Researcher: The target is a STAS/SEC14 domain-containing protein from Chondromyces.

Target sequence: MFLIKVDRIRALVLCTLWGRIELDEMRRFDTEFGDALTCLQGRNIRINADFRGLKPVAPQIAEILRRRQEHALDCGATKIAEVADSEVLSLQLTRIARESGADRITRRFPTDLAARVWLLDDQA

Starting minibinder: QNIKIIAGVDYYLLGLELNYDTDLLSVEIRDEGGRTGTVYYTEDELERMFTFSEYEDEENPYVYKMRLKEEFQ

Computed backbone of the complex, before any changes:
Amino acid sequence: MFLIKVDRIRALVLCTLWGRIELDEMRRFDTEFGDALTCLQGRNIRINADFRGLKPVAPQIAEILRRRQEHALDCGATKIAEVADSEVLSLQLTRIARESGADRITRRFPTDLAARVWLLDDQA
Amino acid sequence: QNIKIIAGVDYYLLGLELNYDTDLLSVEIRDEGGRTGTVYYTEDELERMFTFSEYEDEENPYVYKMRLKEEFQ
């Protein structure tokens, strides 16, 4: 399952993925997330990705995440906050971020509050 | 290659992918001698039986090592 919200004022993309996500649902996420990034292209994009309750992913799902992390970098993303409660999923997410190059702007948090505080901190 | 996991020994974690049909994770590893192999565990088994540690090595792009806990040998 997934949900995407876009705050155009802050150039903030908030997405939530949870459960056992199937490929056809992930392709819908792929389209909607890509549209959000394109809409915000060139701005100081910040992304909050809430993965609490997401099961470990199959290879095709991981590849969509990798490609969209690359796309986010290309569109001007500067911070990615990941919220995760699974150690196994966190191992997958760390490798995906390394493969996309997004690891340099990504931090992972156990709670949504911690992620939001970091994500919206304008002090560079 | 077939790699037998030995408790207390570090292995490089090369990849981790879920098979939706079996609910097993395919865990690709490399030992210190450079041999690679794939082992299979459930998510619960990995979280319960192994410890994971981060590392950074300019010559080795892998992010984690994994170690089987002694009580599971």

Every structure and binding outcome here is a computed prediction rather than a measurement.

Could the binder edits p.Leu13Gln, p.Leu16His and p.Tyr62Glu give a tighter hold on the target?

Modeller: No, the predicted hold is far looser, so the starting design stays. Binder Leu16 originally rests against target Leu91 and Gln92, with a backbone hydrogen bond to the latter, while binder Leu13 and Tyr62 only graze the surface. The candidate cannot be placed reliably. Putting polar histidine beside a greasy leucine may be costly, but the three edits are not separated.

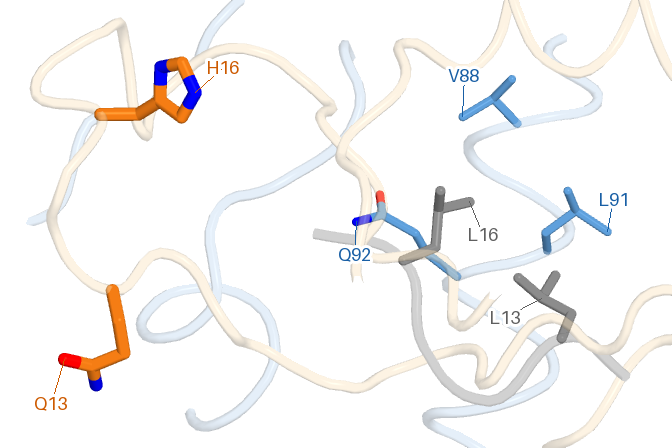
Edits p.Leu16His and p.Leu13Gln are overlaid on the earlier pose, with old side chains gray, new ones orange, and target Val88, Leu91 and Gln92 blue. Dashes in these pictures mark polar contacts in a single prediction; the text follows the consensus of the predictions, so the two can differ.

Researcher: Is the effect of p.Phe52His with p.Tyr62Trp on affinity positive, negative, or null?

Modeller: Strongly negative in the prediction, and neither is kept. Binder Phe52 lies against target Glu87 and Leu91, and binder Tyr62 skims target Arg95. Histidine may cover that leucine poorly, or tryptophan may be too bulky, but no dependable arrangement emerges to show which.

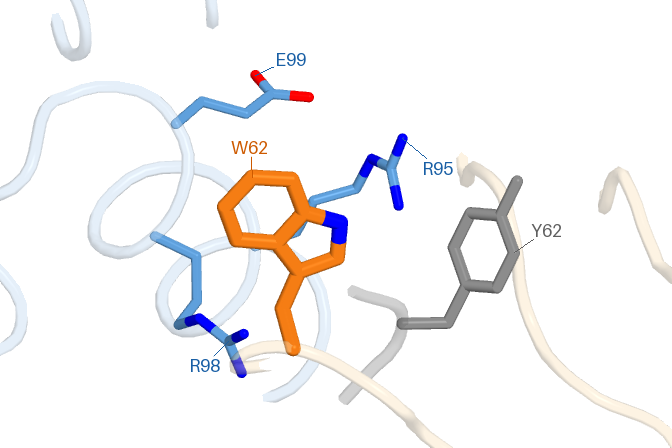
Edit p.Tyr62Trp is overlaid on the earlier pose near target Arg95, Arg98 and Glu99.

Researcher: With p.Glu17Asp and p.Glu43Gln, does the binder become less sticky toward the target?

Modeller: No, it is predicted to be stickier, and becomes the best design so far. The shorter binder Asp17 still reaches target Pro59. Binder Gln43 gives up a salt bridge to target Lys55 but keeps the contacts with target Pro56 and Val88 and the hydrogen bond to Ser86. Elsewhere, binder Leu16 gains contact with target Val88, while binder Asp23 loses its salt bridge to target Arg20. A neutral amide may be easier to bury against proline and valine, though neither edit is tested alone.

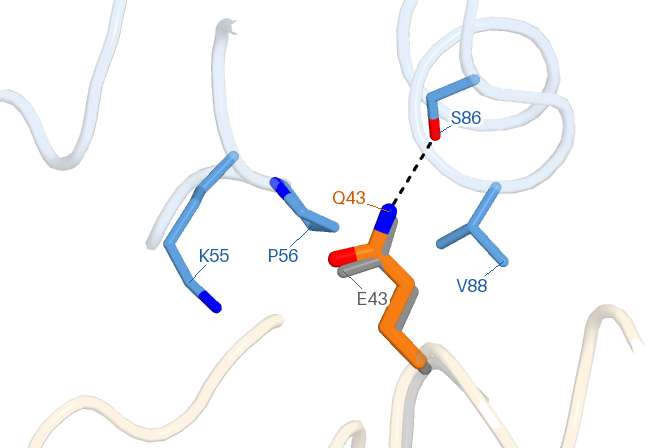
Edit p.Glu43Gln is shown with target Lys55, Pro56, Ser86 and Val88.

Researcher: Predict the consequence of p.Leu16Tyr and p.Gln43Thr for target engagement.

Modeller: Much weaker engagement is expected, so both are dropped. The candidate has no trustworthy placement. Tyrosine may overfill the space binder Leu16 occupies among target Val88, Leu91 and Gln92, and threonine may be too short to reach target Ser86 as glutamine does.

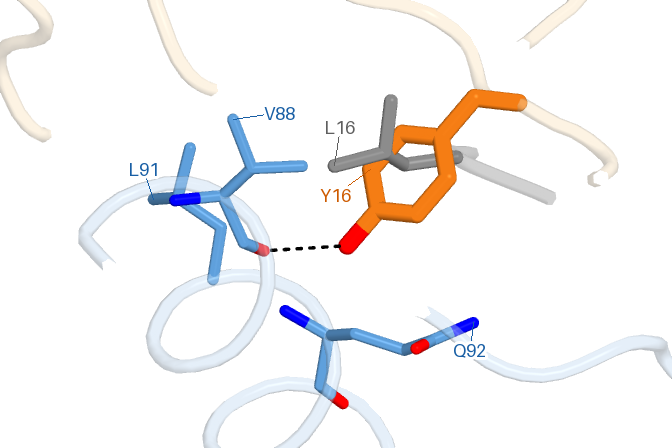
Edit p.Leu16Tyr is shown with target Val88, Leu91 and Gln92.

Researcher: If the candidate with p.Val63Leu and p.Tyr64Phe were made, would it lose grip?

Modeller: No, its modelled grip tightens, and both edits carry forward. The partners are unchanged: target Thr94 and Arg98 for binder position 63, and target Leu91 and Thr94 for 64. The contacts alone do not explain the gain. Leucine may fill the space better, and the tyrosine hydroxyl may be dispensable, since that residue's initial hydrogen bond to target Thr94 is already gone.

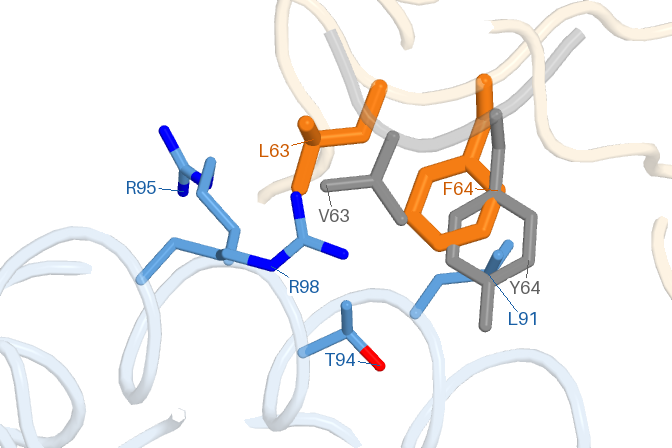
Edits p.Val63Leu and p.Tyr64Phe are shown with target Leu91, Thr94, Arg95 and Arg98.

Researcher: Could p.Leu25Ile and p.Phe52Tyr give a tighter hold?

Modeller: No, the predicted hold stays similar, and the best design so far stands. Binder Ile25 keeps target Pro56 but loses Val88, while binder Tyr52 meets target Glu87 and Leu91 just as phenylalanine does. Gains and losses elsewhere may cancel: binder Asp23 regains its salt bridge, while binder Leu18 leaves target Pro56.

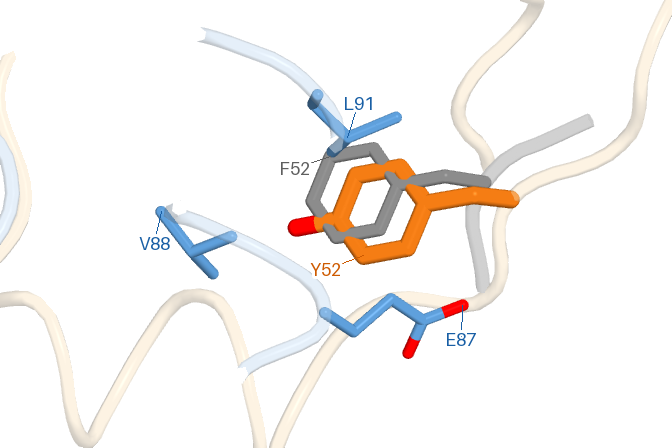
Edit p.Phe52Tyr is shown with target Glu87, Val88 and Leu91.

Researcher: Is the effect of p.Asp23Gln with p.Glu47Arg on affinity positive, negative, or null?

Modeller: The computed effect is strongly negative, and both are discarded. Binder Asp23 only brushes target Arg20 and Lys55, but binder Glu47 hydrogen-bonds to target Ser86 and the backbone of Glu87 and Val88. A carboxylate suits the exposed amide groups at the start of a helix, and arginine's side chain cannot accept those bonds. That is a plausible cause, although the candidate's position is unresolved.

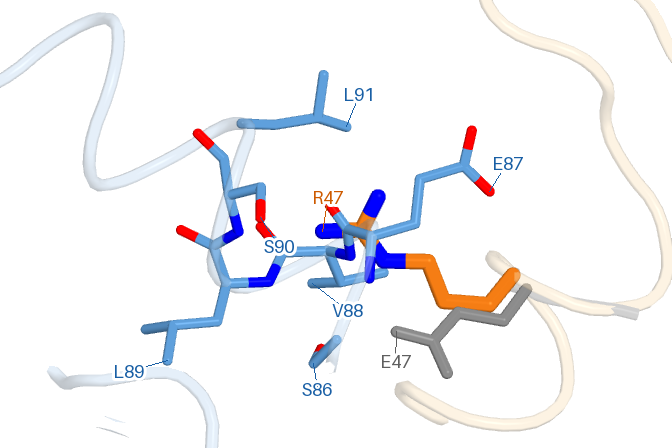
Edit p.Glu47Arg is overlaid on the earlier pose near target Ser86, Glu87 and Val88.

Researcher: With p.Glu32Lys, p.Asp44Glu and p.Tyr62Pro, does the binder become less sticky?

Modeller: No, it is predicted to be about equally sticky, and the candidate is not adopted. None of these positions touches the target consistently before or after, which may be why even a charge reversal and a loop proline are tolerated.

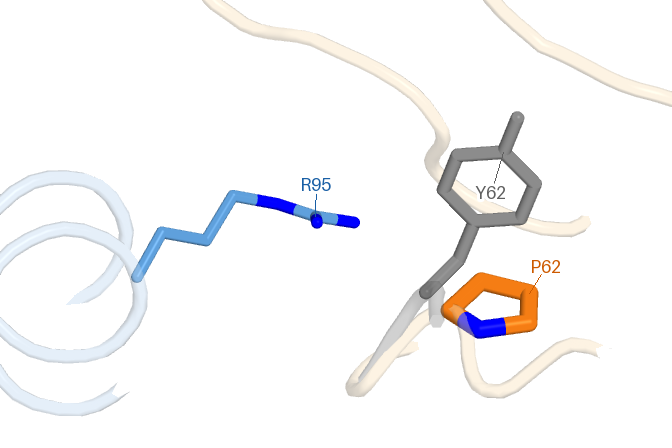
Edit p.Tyr62Pro is shown with target Arg95.

Researcher: What do you predict for engagement with p.Leu18Phe, p.Phe52Trp and p.Phe64Met?

Modeller: Weaker engagement is predicted, so this set is left behind. Binder Phe18 still meets target Pro56 and Val57, but the backbone hydrogen bond to Val57 disappears. Binder Trp52 keeps the old ring's partners, while binder Met64 holds target Leu91 and loses Thr94. Either loss could matter.

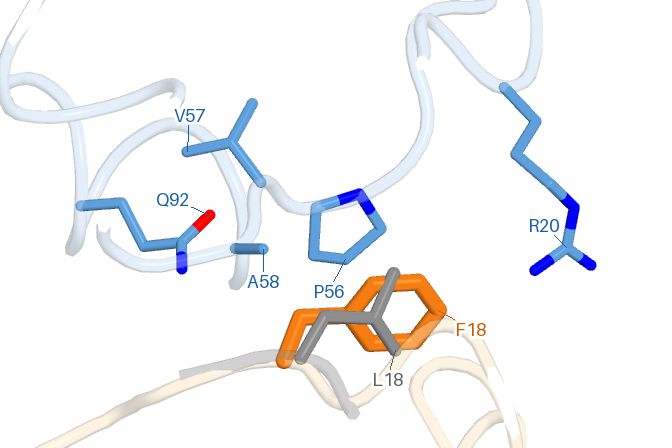
Edit p.Leu18Phe is shown with target Pro56, Val57 and Ala58.

Researcher: Would a candidate with p.Leu13Trp, p.Phe52Met and p.Phe64Leu lose grip?

Modeller: Yes, its modelled grip loosens greatly, and it is set aside. The binder shifts: its Met52 meets target Val88 instead of Glu87 and Leu91, its Leu64 trades target Thr94 for Gln92, and its Trp13 only grazes the surface. Binder Leu16 also loses its hydrogen bond to target Gln92. The two rings around target Leu91 may help seat the whole binder.

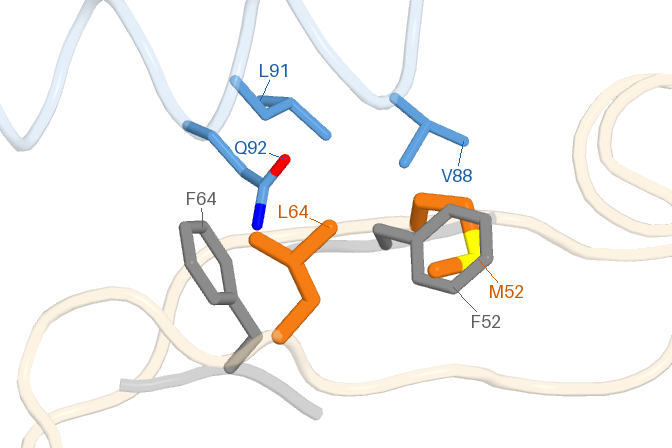
Edits p.Phe64Leu and p.Phe52Met are shown with target Val88, Leu91 and Gln92, the old binder overlaid on the new pose.

Researcher: Could p.Phe52Pro and p.Phe64Lys tighten the hold?

Modeller: No, the predicted hold is looser, so both phenylalanines stay. Binder Pro52 loses target Leu91 and scarcely reaches Glu87, while binder Lys64 keeps target Leu91 but loses Thr94. Poorer coverage of this helix is a likely cost, and proline may also disturb the binder's strand.

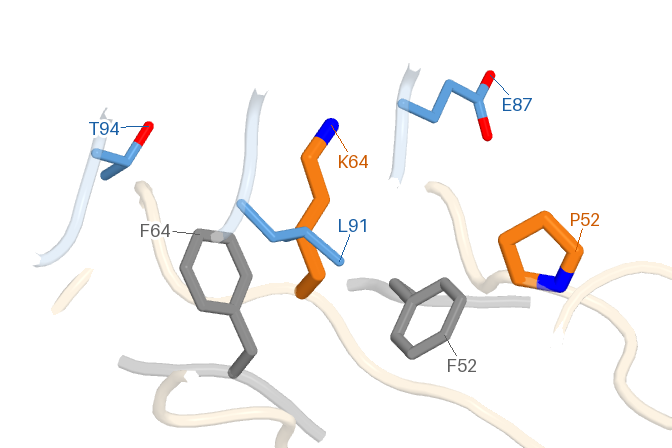
Edits p.Phe64Lys and p.Phe52Pro are shown with target Glu87, Leu91 and Thr94.

Researcher: Is the effect of p.Asp17Glu, p.Tyr20His and p.Phe64Met positive, negative, or null?

Modeller: Strongly negative for predicted affinity, and none is retained. Binder Tyr20 lies against target Arg20, Ile21, Glu22 and Ala58 and hydrogen-bonds to the Ile21 backbone. The smaller histidine may not span that site. However, the other edits alter side chains facing target Pro59, Leu91 and Thr94, and without a reliable placement the cause stays open.

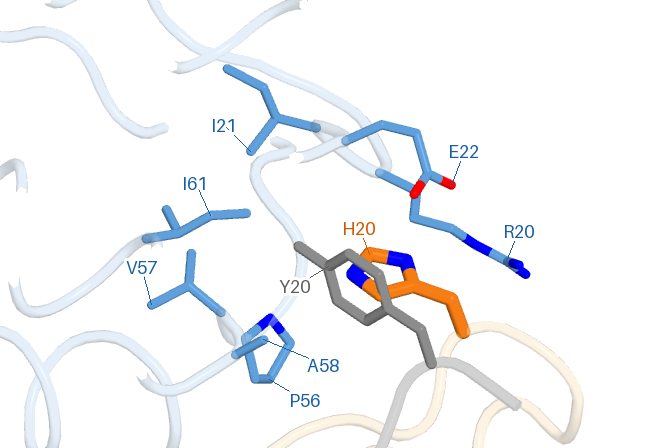
Edit p.Tyr20His is shown with target Arg20, Ile21, Glu22 and Ala58.

Researcher: With p.Asp17Tyr and p.Tyr20Phe, does the binder become less sticky?

Modeller: No, its computed stickiness is about equal, and the best design so far is unchanged. Lacking the hydroxyl, binder Phe20 loses the bond to target Ile21, though it retains contact with target Ala58 and a backbone bond to Arg20. Binder Tyr17 reaches target Ala62 as well as Pro59. That contact and new backbone bonds elsewhere may compensate.

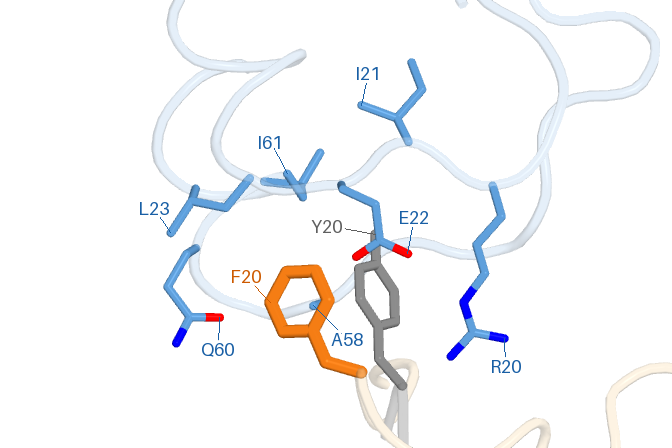
Edit p.Tyr20Phe is shown with target Arg20, Ile21, Glu22 and Ala58.

Researcher: Predict the consequence of p.Leu18Phe, p.Ser53Thr and p.Tyr62Pro for engagement.

Modeller: Stronger engagement is expected, and all three enter the best design so far. Binder Phe18 covers target Pro56 and Val57, this time preserving the backbone hydrogen bond to Val57. Binder positions 53 and 62 make no lasting target contact before or after. A broader ring against the target's proline is a reasonable explanation, but indirect effects remain possible, and its earlier showing alongside binder Trp52 and Met64 suggests that context matters.

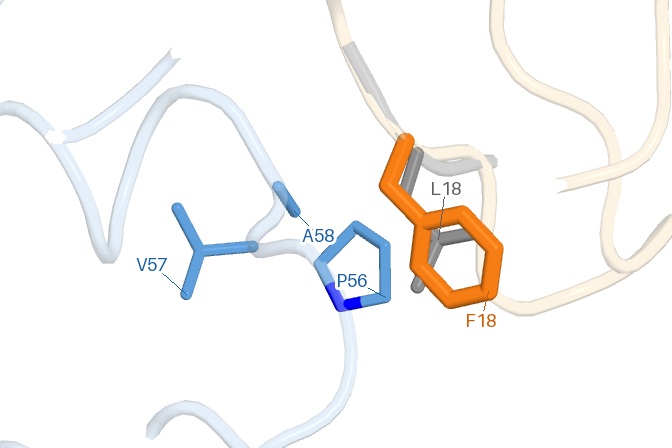
Edit p.Leu18Phe is shown beside target Pro56, Val57 and Ala58.

Researcher: Would a candidate with p.Tyr20Lys and p.Phe64Val lose grip?

Modeller: Yes, its predicted grip loosens, so neither carries forward. Binder Lys20 merely brushes target Glu22, giving up tyrosine's hydrogen bonds and close fit. The small binder Val64 reaches target Leu91 but not Thr94, and neighbouring binder Leu63 loses target Thr94 and Arg95. Both edited sites seem better served by a broad ring.

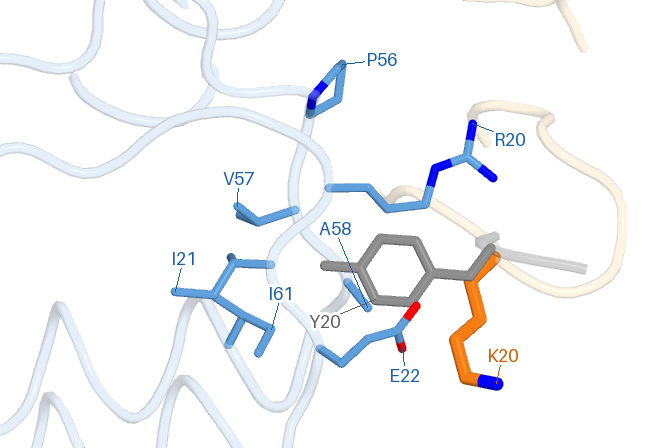
Edit p.Tyr20Lys is shown with target Arg20, Ile21, Glu22 and Ala58.

Researcher: Could p.Asp17Glu, p.Asp23Gln and p.Leu63Val give a tighter hold?

Modeller: No, the modelled hold is far looser, and the candidate is dropped. Binder Glu17 still touches target Pro59, but neutral binder Gln23 cannot keep the salt bridge to target Arg20. Binder Val63 falls away from target Thr94, Arg95 and Arg98, and binder Phe18 loses its backbone bond. Valine does reach the target in the starting design, so its shortness alone is unlikely to explain this.

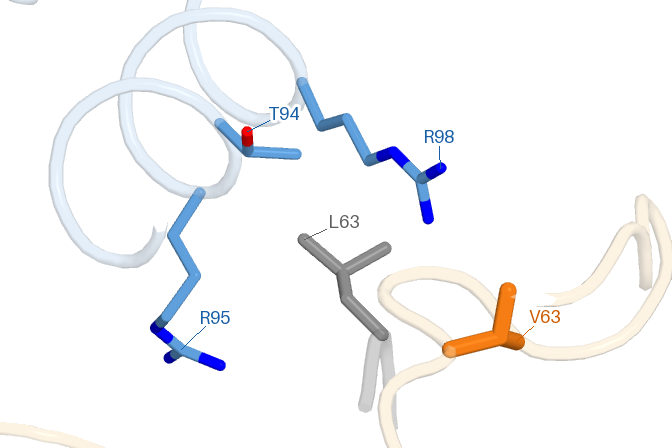
Edit p.Leu63Val is shown with target Thr94, Arg95 and Arg98.

Researcher: Is the effect of p.Leu14Asp with p.Leu16Ile on affinity positive, negative, or null?

Modeller: Negative, as computed, and both leucines stay. Binder Asp14 loses the backbone hydrogen bond to target Arg95 and forms no salt bridge despite the opposite charge. Binder Ile16 keeps its backbone bond to target Gln92 but no longer nestles against Leu91 and Gln92. Branching closer to the backbone may fit this spot poorly.

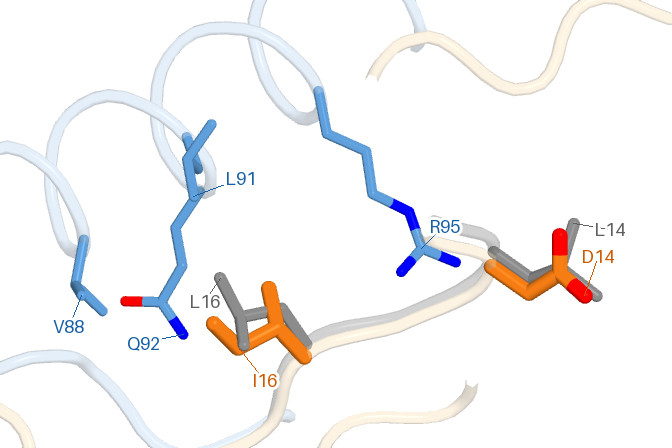
Edits p.Leu16Ile and p.Leu14Asp are shown with target Val88, Leu91, Gln92 and Arg95.

Researcher: With p.Gln43Glu and p.Leu63Pro, does the binder become less sticky?

Modeller: Yes, it is predicted to be less sticky, and neither edit is kept. Binder Glu43 restores the salt bridge to target Lys55 while keeping its other contacts, but binder Pro63 retains only target Arg98, losing Thr94 and Arg95. The cost could come from that lost coverage, from partly burying a charge, or from both.

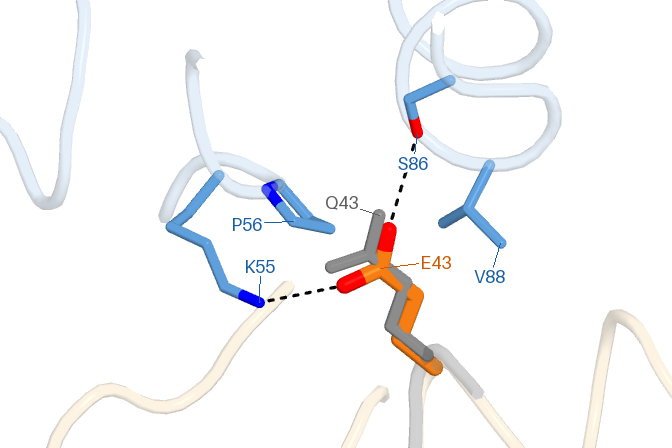
Edit p.Gln43Glu is shown with target Lys55, Pro56, Ser86 and Val88.

Researcher: Which design is best overall?

Modeller: The one carrying p.Glu17Asp, p.Leu18Phe, p.Glu43Gln, p.Ser53Thr, p.Tyr62Pro, p.Val63Leu and p.Tyr64Phe. It is predicted to bind far better than the start, with a confidently modelled interface.

Final sequence: QNIKIIAGVDYYLLGLDFNYDTDLLSVEIRDEGGRTGTVYYTQDELERMFTFTEYEDEENPPLFKMRLKEEFQ

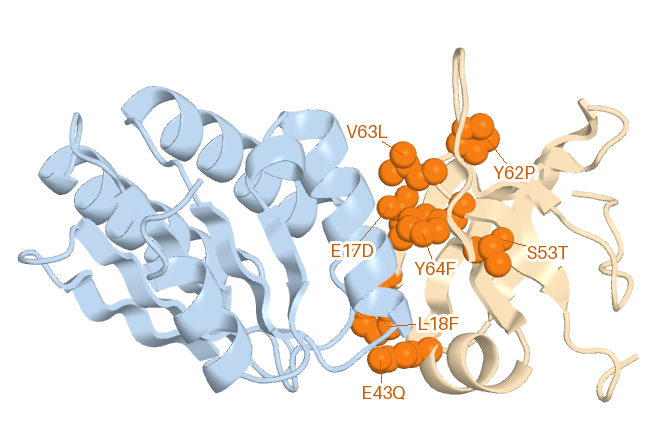
The final complex shows the target in pale blue and the binder in pale orange, with side chains that differ from the start as orange spheres.

Researcher: What does this target want from a binder?

Modeller: The predictions favor nonpolar coverage of the target helix from Val88 to Arg98. On the binder, that means leucine at 16 and 63, phenylalanine at 64, phenylalanine or perhaps tyrosine at 52, and aliphatic side chains at 25 and 46. Along the target's loops, they favor binder Phe18, with its backbone bonded to target Val57, and a six-membered ring at binder position 20, where tyrosine also bonds to target Ile21.

The favored polar partners are binder Glu47 at the start of the target helix, neutral binder Gln43 beside target Ser86, and binder Asp23 opposite target Arg20. Backbone bonds from binder Leu13, Leu14 and Leu16 to target Arg95 or Gln92 also appear worth preserving.

Because the edits come in groups, individual preferences are inferences. Still, the predictions argue against removing the binder's rings at 20, 52 and 64, reshaping its Leu16, shortening its Leu63, reversing the charge at 47, or giving up close nonpolar contact for a salt bridge.